User: The target is a NIPSNAP domain-containing protein from Pseudocercospora.

Target sequence: MSYIPALRTYTFKSATAAQTFLPFFKNAAYSLKQNHNVITTGVFRSTTNPAQVIAMVHYPITSQPGEIIKSYLTSEAFVKDTMGMDMKANVERVEEEILEVVEFE

Starting nanobody, numbered sequentially: QVQLQESGGGLVQAGGSLRLSCAAAGRTFDIFSTGWFRQAPGKEREFVGTMEWIFGTIYYADSVKGRFIISRDNAKNTVYLQMNSLKPEDTAVYYCAASKDLSKAAEEYQYWGQGTQVTVSS

Computed backbone of the complex, before any changes:
Amino acid sequence: MSYIPALRTYTFKSATAAQTFLPFFKNAAYSLKQNHNVITTGVFRSTTNPAQVIAMVHYPITSQPGEIIKSYLTSEAFVKDTMGMDMKANVERVEEEILEVVEFE
Amino acid sequence: QVQLQESGGGLVQAGGSLRLSCAAAGRTFDIFSTGWFRQAPGKEREFVGTMEWIFGTIYYADSVKGRFIISRDNAKNTVYLQMNSLKPEDTAVYYCAASKDLSKAAEEYQYWGQGTQVTVSS
Repeated sequence: MSYIPALRTYTFKSATAAQTFLPFFKNAAYSLKQNHNVITTGVFRSTTNPAQVIAMVHYPITSQPGEIIKSYLTSEAFVKDTMGMDMKANVERVEEEILEVVEFE
Repeated sequence: QVQLQESGGGLVQAGGSLRLSCAAAGRTFDIFSTGWFRQAPGKEREFVGTMEWIFGTIYYADSVKGRFIISRDNAKNTVYLQMNSLKPEDTAVYYCAASKDLSKAAEEYQYWGQGTQVTVSS
């Protein structure tokens, strides 16, 4: 199956906020897979900016990532995935870079 | 039902910085994203960057990545464009725009400001 790879860089207000909200990434990975067939292949802490968490995601090749983002962020799944968290107040920005697959051989 | 007002444009030397603001008023709950476009004389309107309001997902045009920073103030319904390391080719009228979707395409934006002139001199 073919996918559209992307890097999502989350910048939190602080290193403490980044640490506190790590469970969101597990919740979101599950919901995005179940509802949108988006595969998360890694979630990483930045070693040079401790307020950043980086997620490597793969959108279905036939999808438009912006439509998936809107659908997820306006869903009950997103509400559930952030329940008990104040993500909006603690996330300064999320920068997404759509990547191109390099094929070898 | 959404009104957008840009401010902060002006004349700046190459290598300098400038911050644009886009204040939104009206039925802002109809907006999913706010973005920036620019148009130089004799050229088509060009995507600069956009941000969705729920989580803050941002896309940048390749030509500005690393130099321009989009940020927001949720309490003021305001999006900012911090422009650093400005070049003469950044000279343009800068427009803010709002959309019900997250897109780089100008056609997907329903609301537009009047524009603010940015001029970068050598």

Model: Every structure and binding effect discussed here is inferred by computation, not measured.

User: What does Leu102→His in the nanobody's CDR3 do?

Model: It is predicted to impair binding severely. Leucine rests against the target's Gly66 and Ile69, while the histidine variant has no reliable pose. A polar ring probably suits this nonpolar patch poorly.

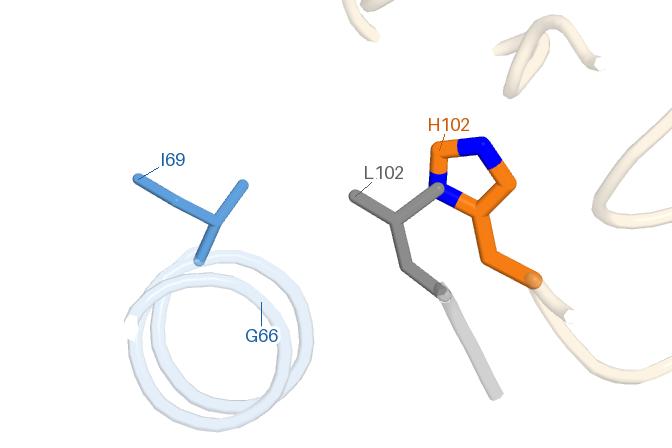
Leu102→His beside target Gly66 and Ile69, with the old side chain gray, the new one orange and target residues blue. Each close-up shows one of several predicted models, with close polar atoms joined by dashes; the text follows the consensus of the predictions, so the two can differ.

User: What about Phe55→Val with Tyr59→Ser, both in CDR2?

Model: The pair is computed to be unfavorable. Valine keeps part of phenylalanine's hydrophobic pocket but loses target Tyr10, Phe24 and Val91. Serine gives up tyrosine's contacts with target Glu96 and Ile98. New hydrogen bonds to the target's Lys88 backbone apparently cannot compensate.

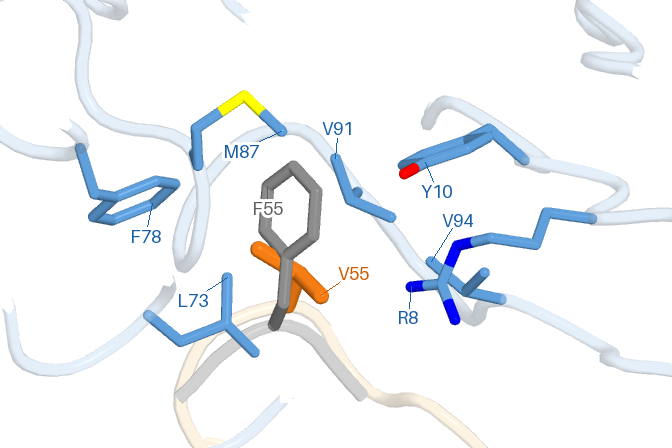
Phe55→Val among target Tyr10, Leu73, Phe78, Met87 and Val94.

User: And Thr57→Ile, Lys100→Tyr and Leu102→Tyr together?

Model: This is expected to be a much weaker binder, with no dependable placement. Originally, Thr57 hydrogen-bonds to target Arg8, Lys100's backbone bonds to target Lys70, and Leu102 meets target Gly66 and Ile69. The tyrosines may crowd that helix, but no substitution is isolated.

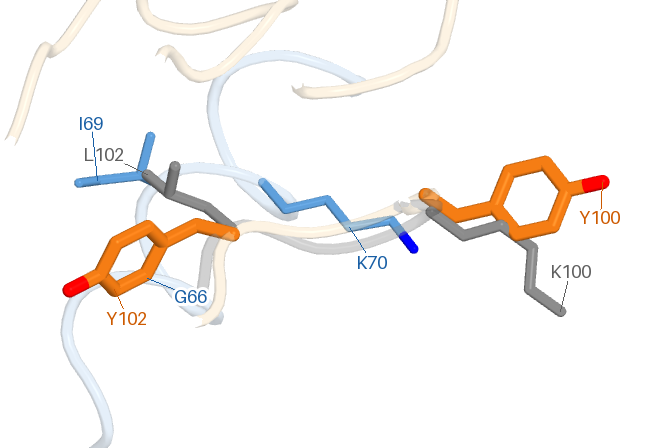
Lys100→Tyr and Leu102→Tyr, overlaid on the earlier pose, near target Gly66, Ile69 and Lys70.

User: How does Tyr59→Lys fare?

Model: A large reduction in affinity is expected. Tyrosine hydrogen-bonds to target Glu96 and lies against it and Ile98. Lysine could complement the acid, yet no convincing pose emerges, suggesting that the ring's packing matters.

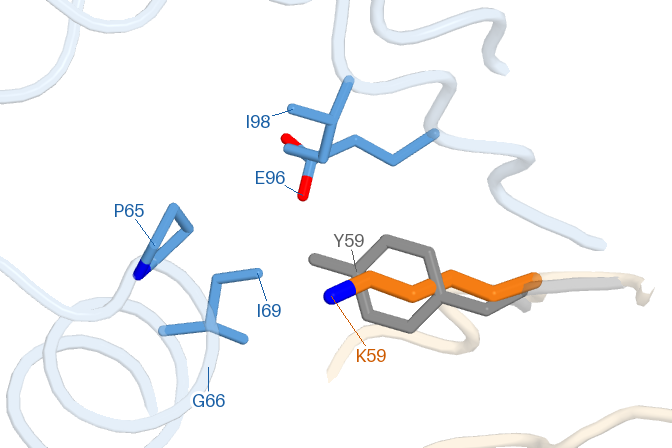
Tyr59→Lys, overlaid on the earlier pose, near target Glu96 and Ile98.

User: Suppose the next step combines Ile54→Val, Phe55→Tyr and Gly56→Phe?

Model: That is computed to be highly unfavorable, leaving the pose uncertain. The original residues cover target Leu73 and Phe78, and Gly56 pairs its backbone with target Val94. Added bulk may distort the loop, though the individual effects are unresolved.

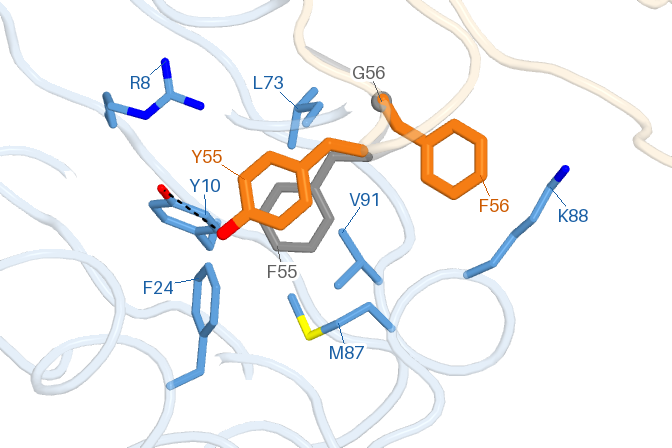
Phe55→Tyr and Gly56→Phe near target Arg8, Tyr10, Leu73 and Met87.

User: What does Ile54→Trp do?

Model: It is predicted to impair binding greatly. Isoleucine fits against target Leu73 and Phe78, whereas tryptophan yields no settled complex. Although hydrophobic, its double ring is probably too large.

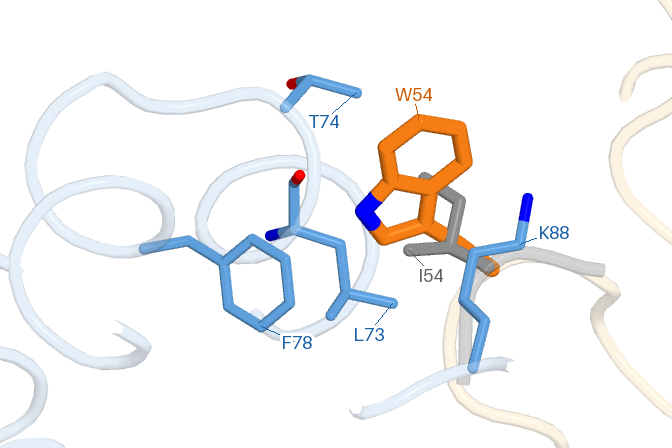
Ile54→Trp near target Leu73, Thr74, Phe78 and Lys88.

User: And Ile54→Gln with Lys100→Gly?

Model: Expect a far weaker binder, without a credible predicted pose. Glutamine brings a polar amide to the position facing target Leu73 and Phe78, while glycine may loosen the backbone that bonds to target Lys70. Either could contribute.

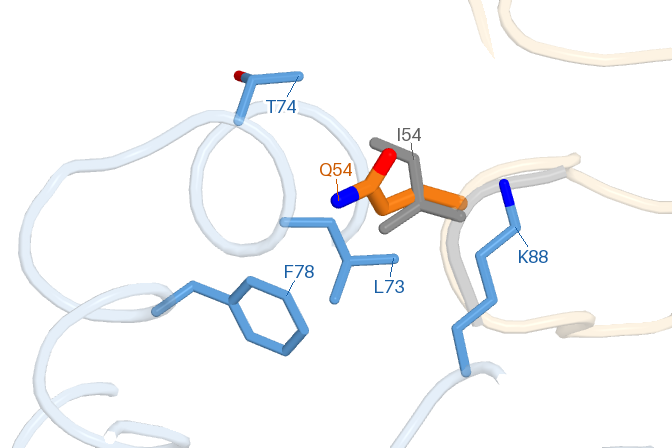
Ile54→Gln near target Leu73, Thr74, Phe78 and Lys88.

User: What happens with Lys100→Ser?

Model: It is computed to be roughly neutral, and the starting design remains the current lead. Both residues hydrogen-bond to target Lys70 through their backbone, so the lysine side chain appears dispensable.

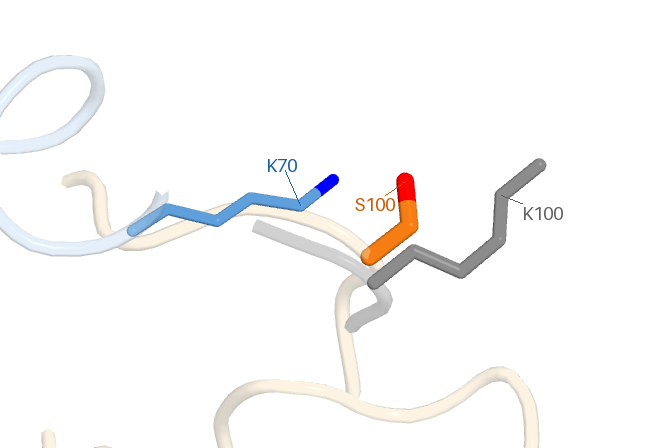
Lys100→Ser beside target Lys70.

User: How about Phe55→Tyr alone?

Model: This is expected to reduce affinity sharply. Phenylalanine nestles among target Tyr10, Phe24, Leu73, Phe78, Met87, Val91 and Val94, but with tyrosine the nanobody cannot be placed reliably. Burying a hydroxyl in that largely nonpolar pocket is probably costly.

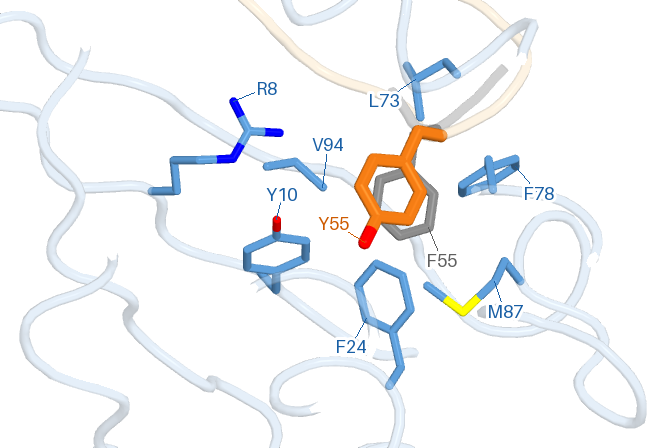
Phe55→Tyr among target Tyr10, Phe24, Leu73, Phe78 and Met87.

User: What about Thr57→Ile with Lys100→Asp?

Model: The pair is predicted to improve binding greatly, and both substitutions enter the current lead. Isoleucine trades the hydrogen bond to target Arg8 for hydrophobic contact with target Ile69 and Val94. Aspartate keeps the backbone bond to target Lys70 and may complement its charge. These features seem to outweigh losses such as binder Gly56's bond to target Val94, though neither substitution can take sole credit.

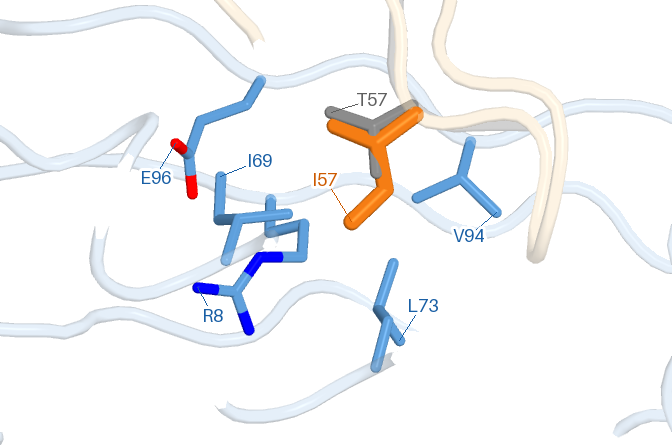
Thr57→Ile near target Arg8, Ile69 and Val94.

User: What does Ile54→Gln do in this background?

Model: It is computed to be strongly unfavorable. Isoleucine still contacts target Leu73, and glutamine leaves no trustworthy pose. With the substitution now isolated, polarity looks poorly tolerated here.

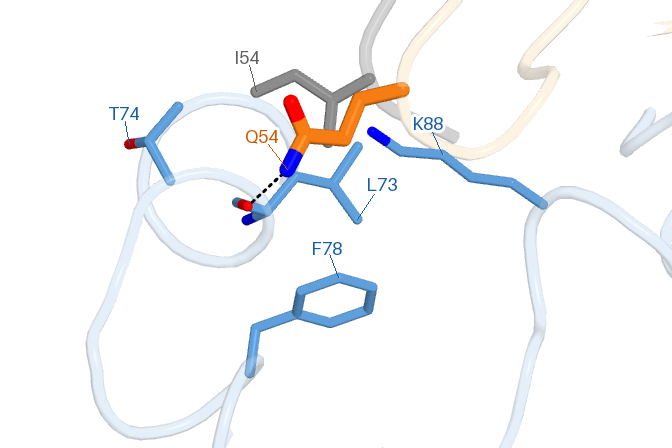
Ile54→Gln beside target Leu73, Thr74 and Phe78.

User: And Asp101→Thr in CDR3?

Model: It is expected to enhance affinity, so it joins the current lead. The binder's aspartate, initially salt-bridged to target Lys70, has sat near the like-charged target Glu67 since the last accepted step. Threonine keeps that packing and adds a hydrogen bond to Glu67, plausibly turning repulsion into attraction.

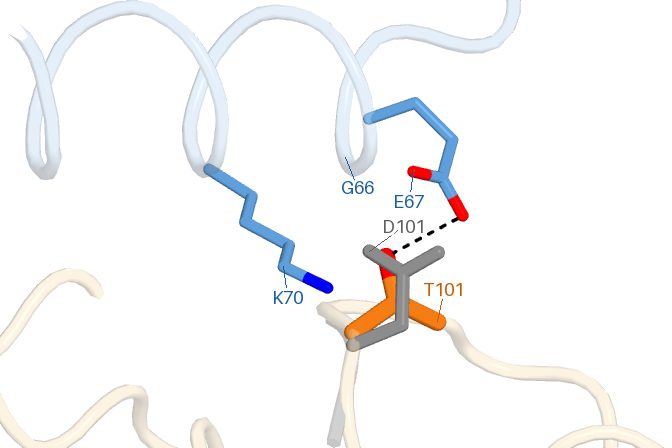
Asp101→Thr near target Gly66, Glu67 and Lys70.

User: How does Glu52→Val in CDR2 fare?

Model: The variant is expected to be a much weaker binder. Glutamate lies against target Leu73, so a hydrophobic replacement might seem suitable, but no reliable pose results. That contact alone does not explain the loss.

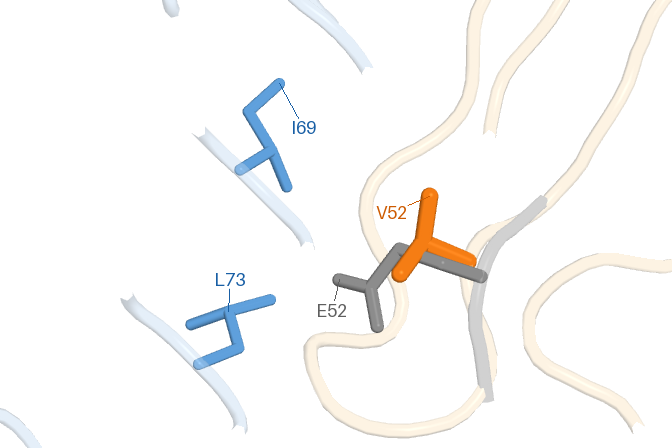
Glu52→Val, overlaid on the earlier pose, near target Ile69 and Leu73.

User: What about Phe29→Asn and Ser33→Ala in CDR1, together with Phe55→Met?

Model: This set is predicted to improve binding, and all three pass into the current lead. Neither CDR1 position touches the target steadily, before or after. Methionine retains target Leu73, Phe78 and Met87 but loses Tyr10, Phe24, Lys88 and Val94. Its flexible, nonpolar chain may fit comfortably, but the contacts do not explain the gain or show which substitution supplies it.

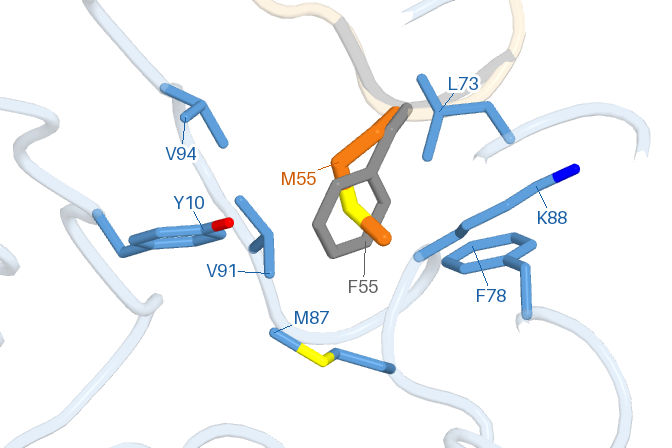
Phe55→Met among target Tyr10, Leu73, Phe78 and Met87.

User: What does Tyr59→Lys do at this step?

Model: It is predicted to impair binding severely. Lysine now forms a salt bridge with target Glu96, but the ring's packing on Glu96 and Ile98 disappears, as does binder Thr101's bond to target Glu67. Charge pairing seems a poor replacement for the aromatic surface.

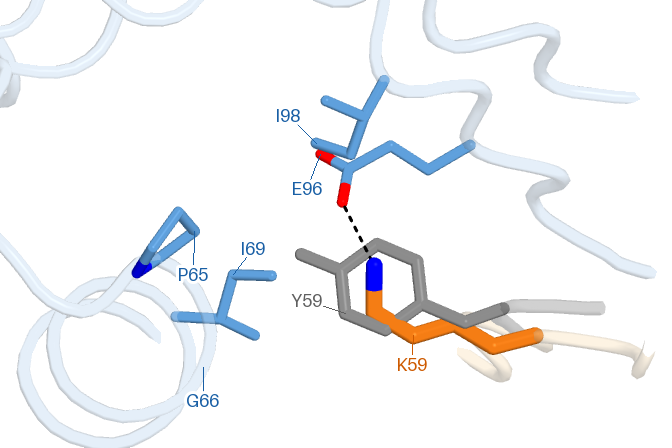
Tyr59→Lys near target Ile69, Glu96 and Ile98.

User: And Ile58→Asn, Tyr59→Asn and Asp100→Ser together?

Model: They are computed to be very unfavorable, with no well-defined complex. In the current lead, Ile58 pairs its backbone with target Val94 and Glu96, beside Tyr59's contacts on the same strand. Serine at binder position 100 is tolerated in an earlier step, so suspicion falls on the asparagines.

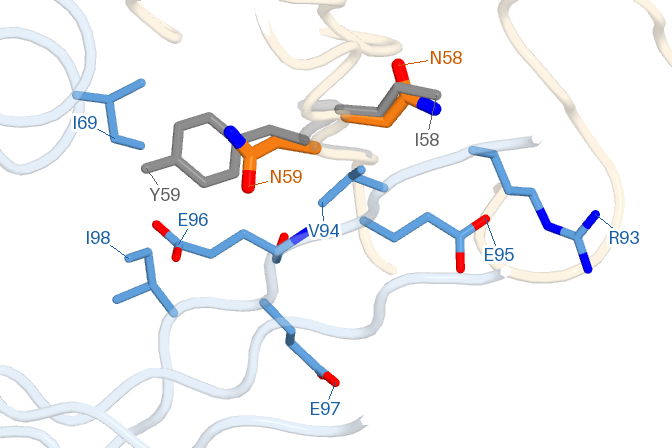
Ile58→Asn and Tyr59→Asn, overlaid on the earlier pose, along target Val94, Glu95, Glu96 and Ile98.

User: What about Tyr59→Asn alone?

Model: Affinity is expected to fall steeply. Asparagine hydrogen-bonds to the backbone of target Glu96 but lacks tyrosine's packing on Glu96 and Ile98, and binder Ile57 loses target Ile69. Again, a polar contact does not appear to replace the ring.

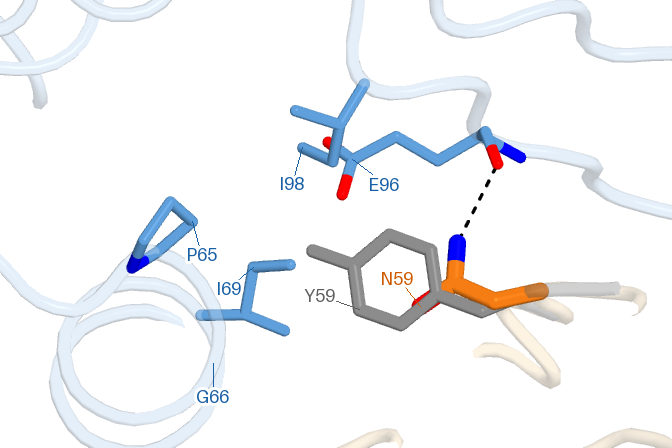
Tyr59→Asn near target Ile69, Glu96 and Ile98.

User: How do Glu52→Pro and Thr101→Asn fare?

Model: Together they are predicted to impair binding heavily, leaving the placement unresolved. Proline may strain the backbone where glutamate meets target Leu73, and asparagine may not reproduce threonine's fit against target Glu67. Their effects cannot be separated.

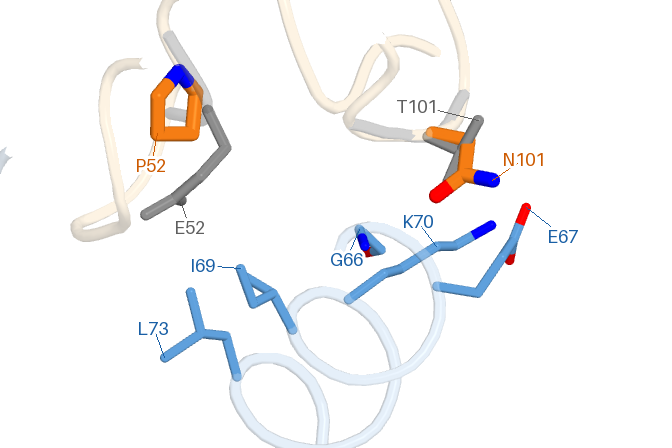
Glu52→Pro and Thr101→Asn, overlaid on the earlier pose, near target Glu67, Lys70 and Leu73.

User: Which design comes out best overall?

Model: The one carrying Phe29→Asn, Ser33→Ala, Phe55→Met, Thr57→Ile, Lys100→Asp and Asp101→Thr. It is expected to be a much stronger binder than the start, and its interface is predicted with confidence.

Final sequence: QVQLQESGGGLVQAGGSLRLSCAAAGRTNDIFATGWFRQAPGKEREFVGTMEWIMGIIYYADSVKGRFIISRDNAKNTVYLQMNSLKPEDTAVYYCAASDTLSKAAEEYQYWGQGTQVTVSS

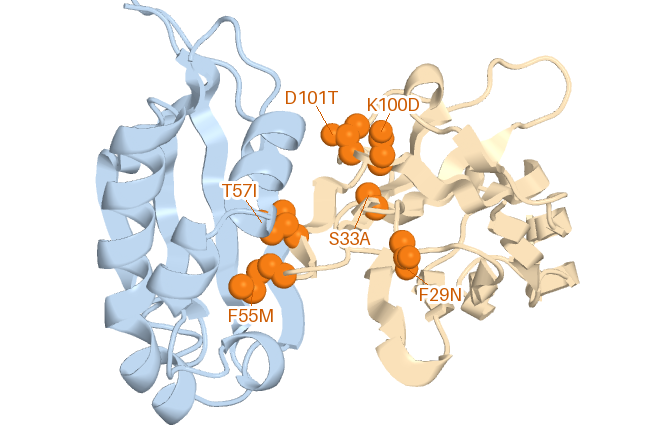
The whole final complex, with the target pale blue, the binder pale orange and side chains that differ from the start as orange spheres.

User: What does this target want from a binder?

Model: The predictions favor a hydrophobic CDR2 covering the target's Ile69, Leu73, Phe78, Met87 and Val94, with isoleucine at binder positions 54 and 57 and methionine or phenylalanine at 55. Along the target's strand, they favor Ile58's backbone pairing with Val94 and Glu96, and Tyr59's ring and hydrogen bond at Glu96, with packing extending to Ile98.

In CDR3, they favor a backbone bond from position 100 to target Lys70, a neutral hydrogen-bond donor such as threonine at 101 facing target Glu67, and leucine at 102. Binder Glu52 is best retained, though the reason is unclear. The evidence for Ile57, Asp100 and Met55 comes only from combined substitutions.

The predictions disfavor bulky or polar residues at binder position 54, tyrosine at 55, loss of the ring at 59, an acid at 101 when it faces target Glu67, and histidine at 102.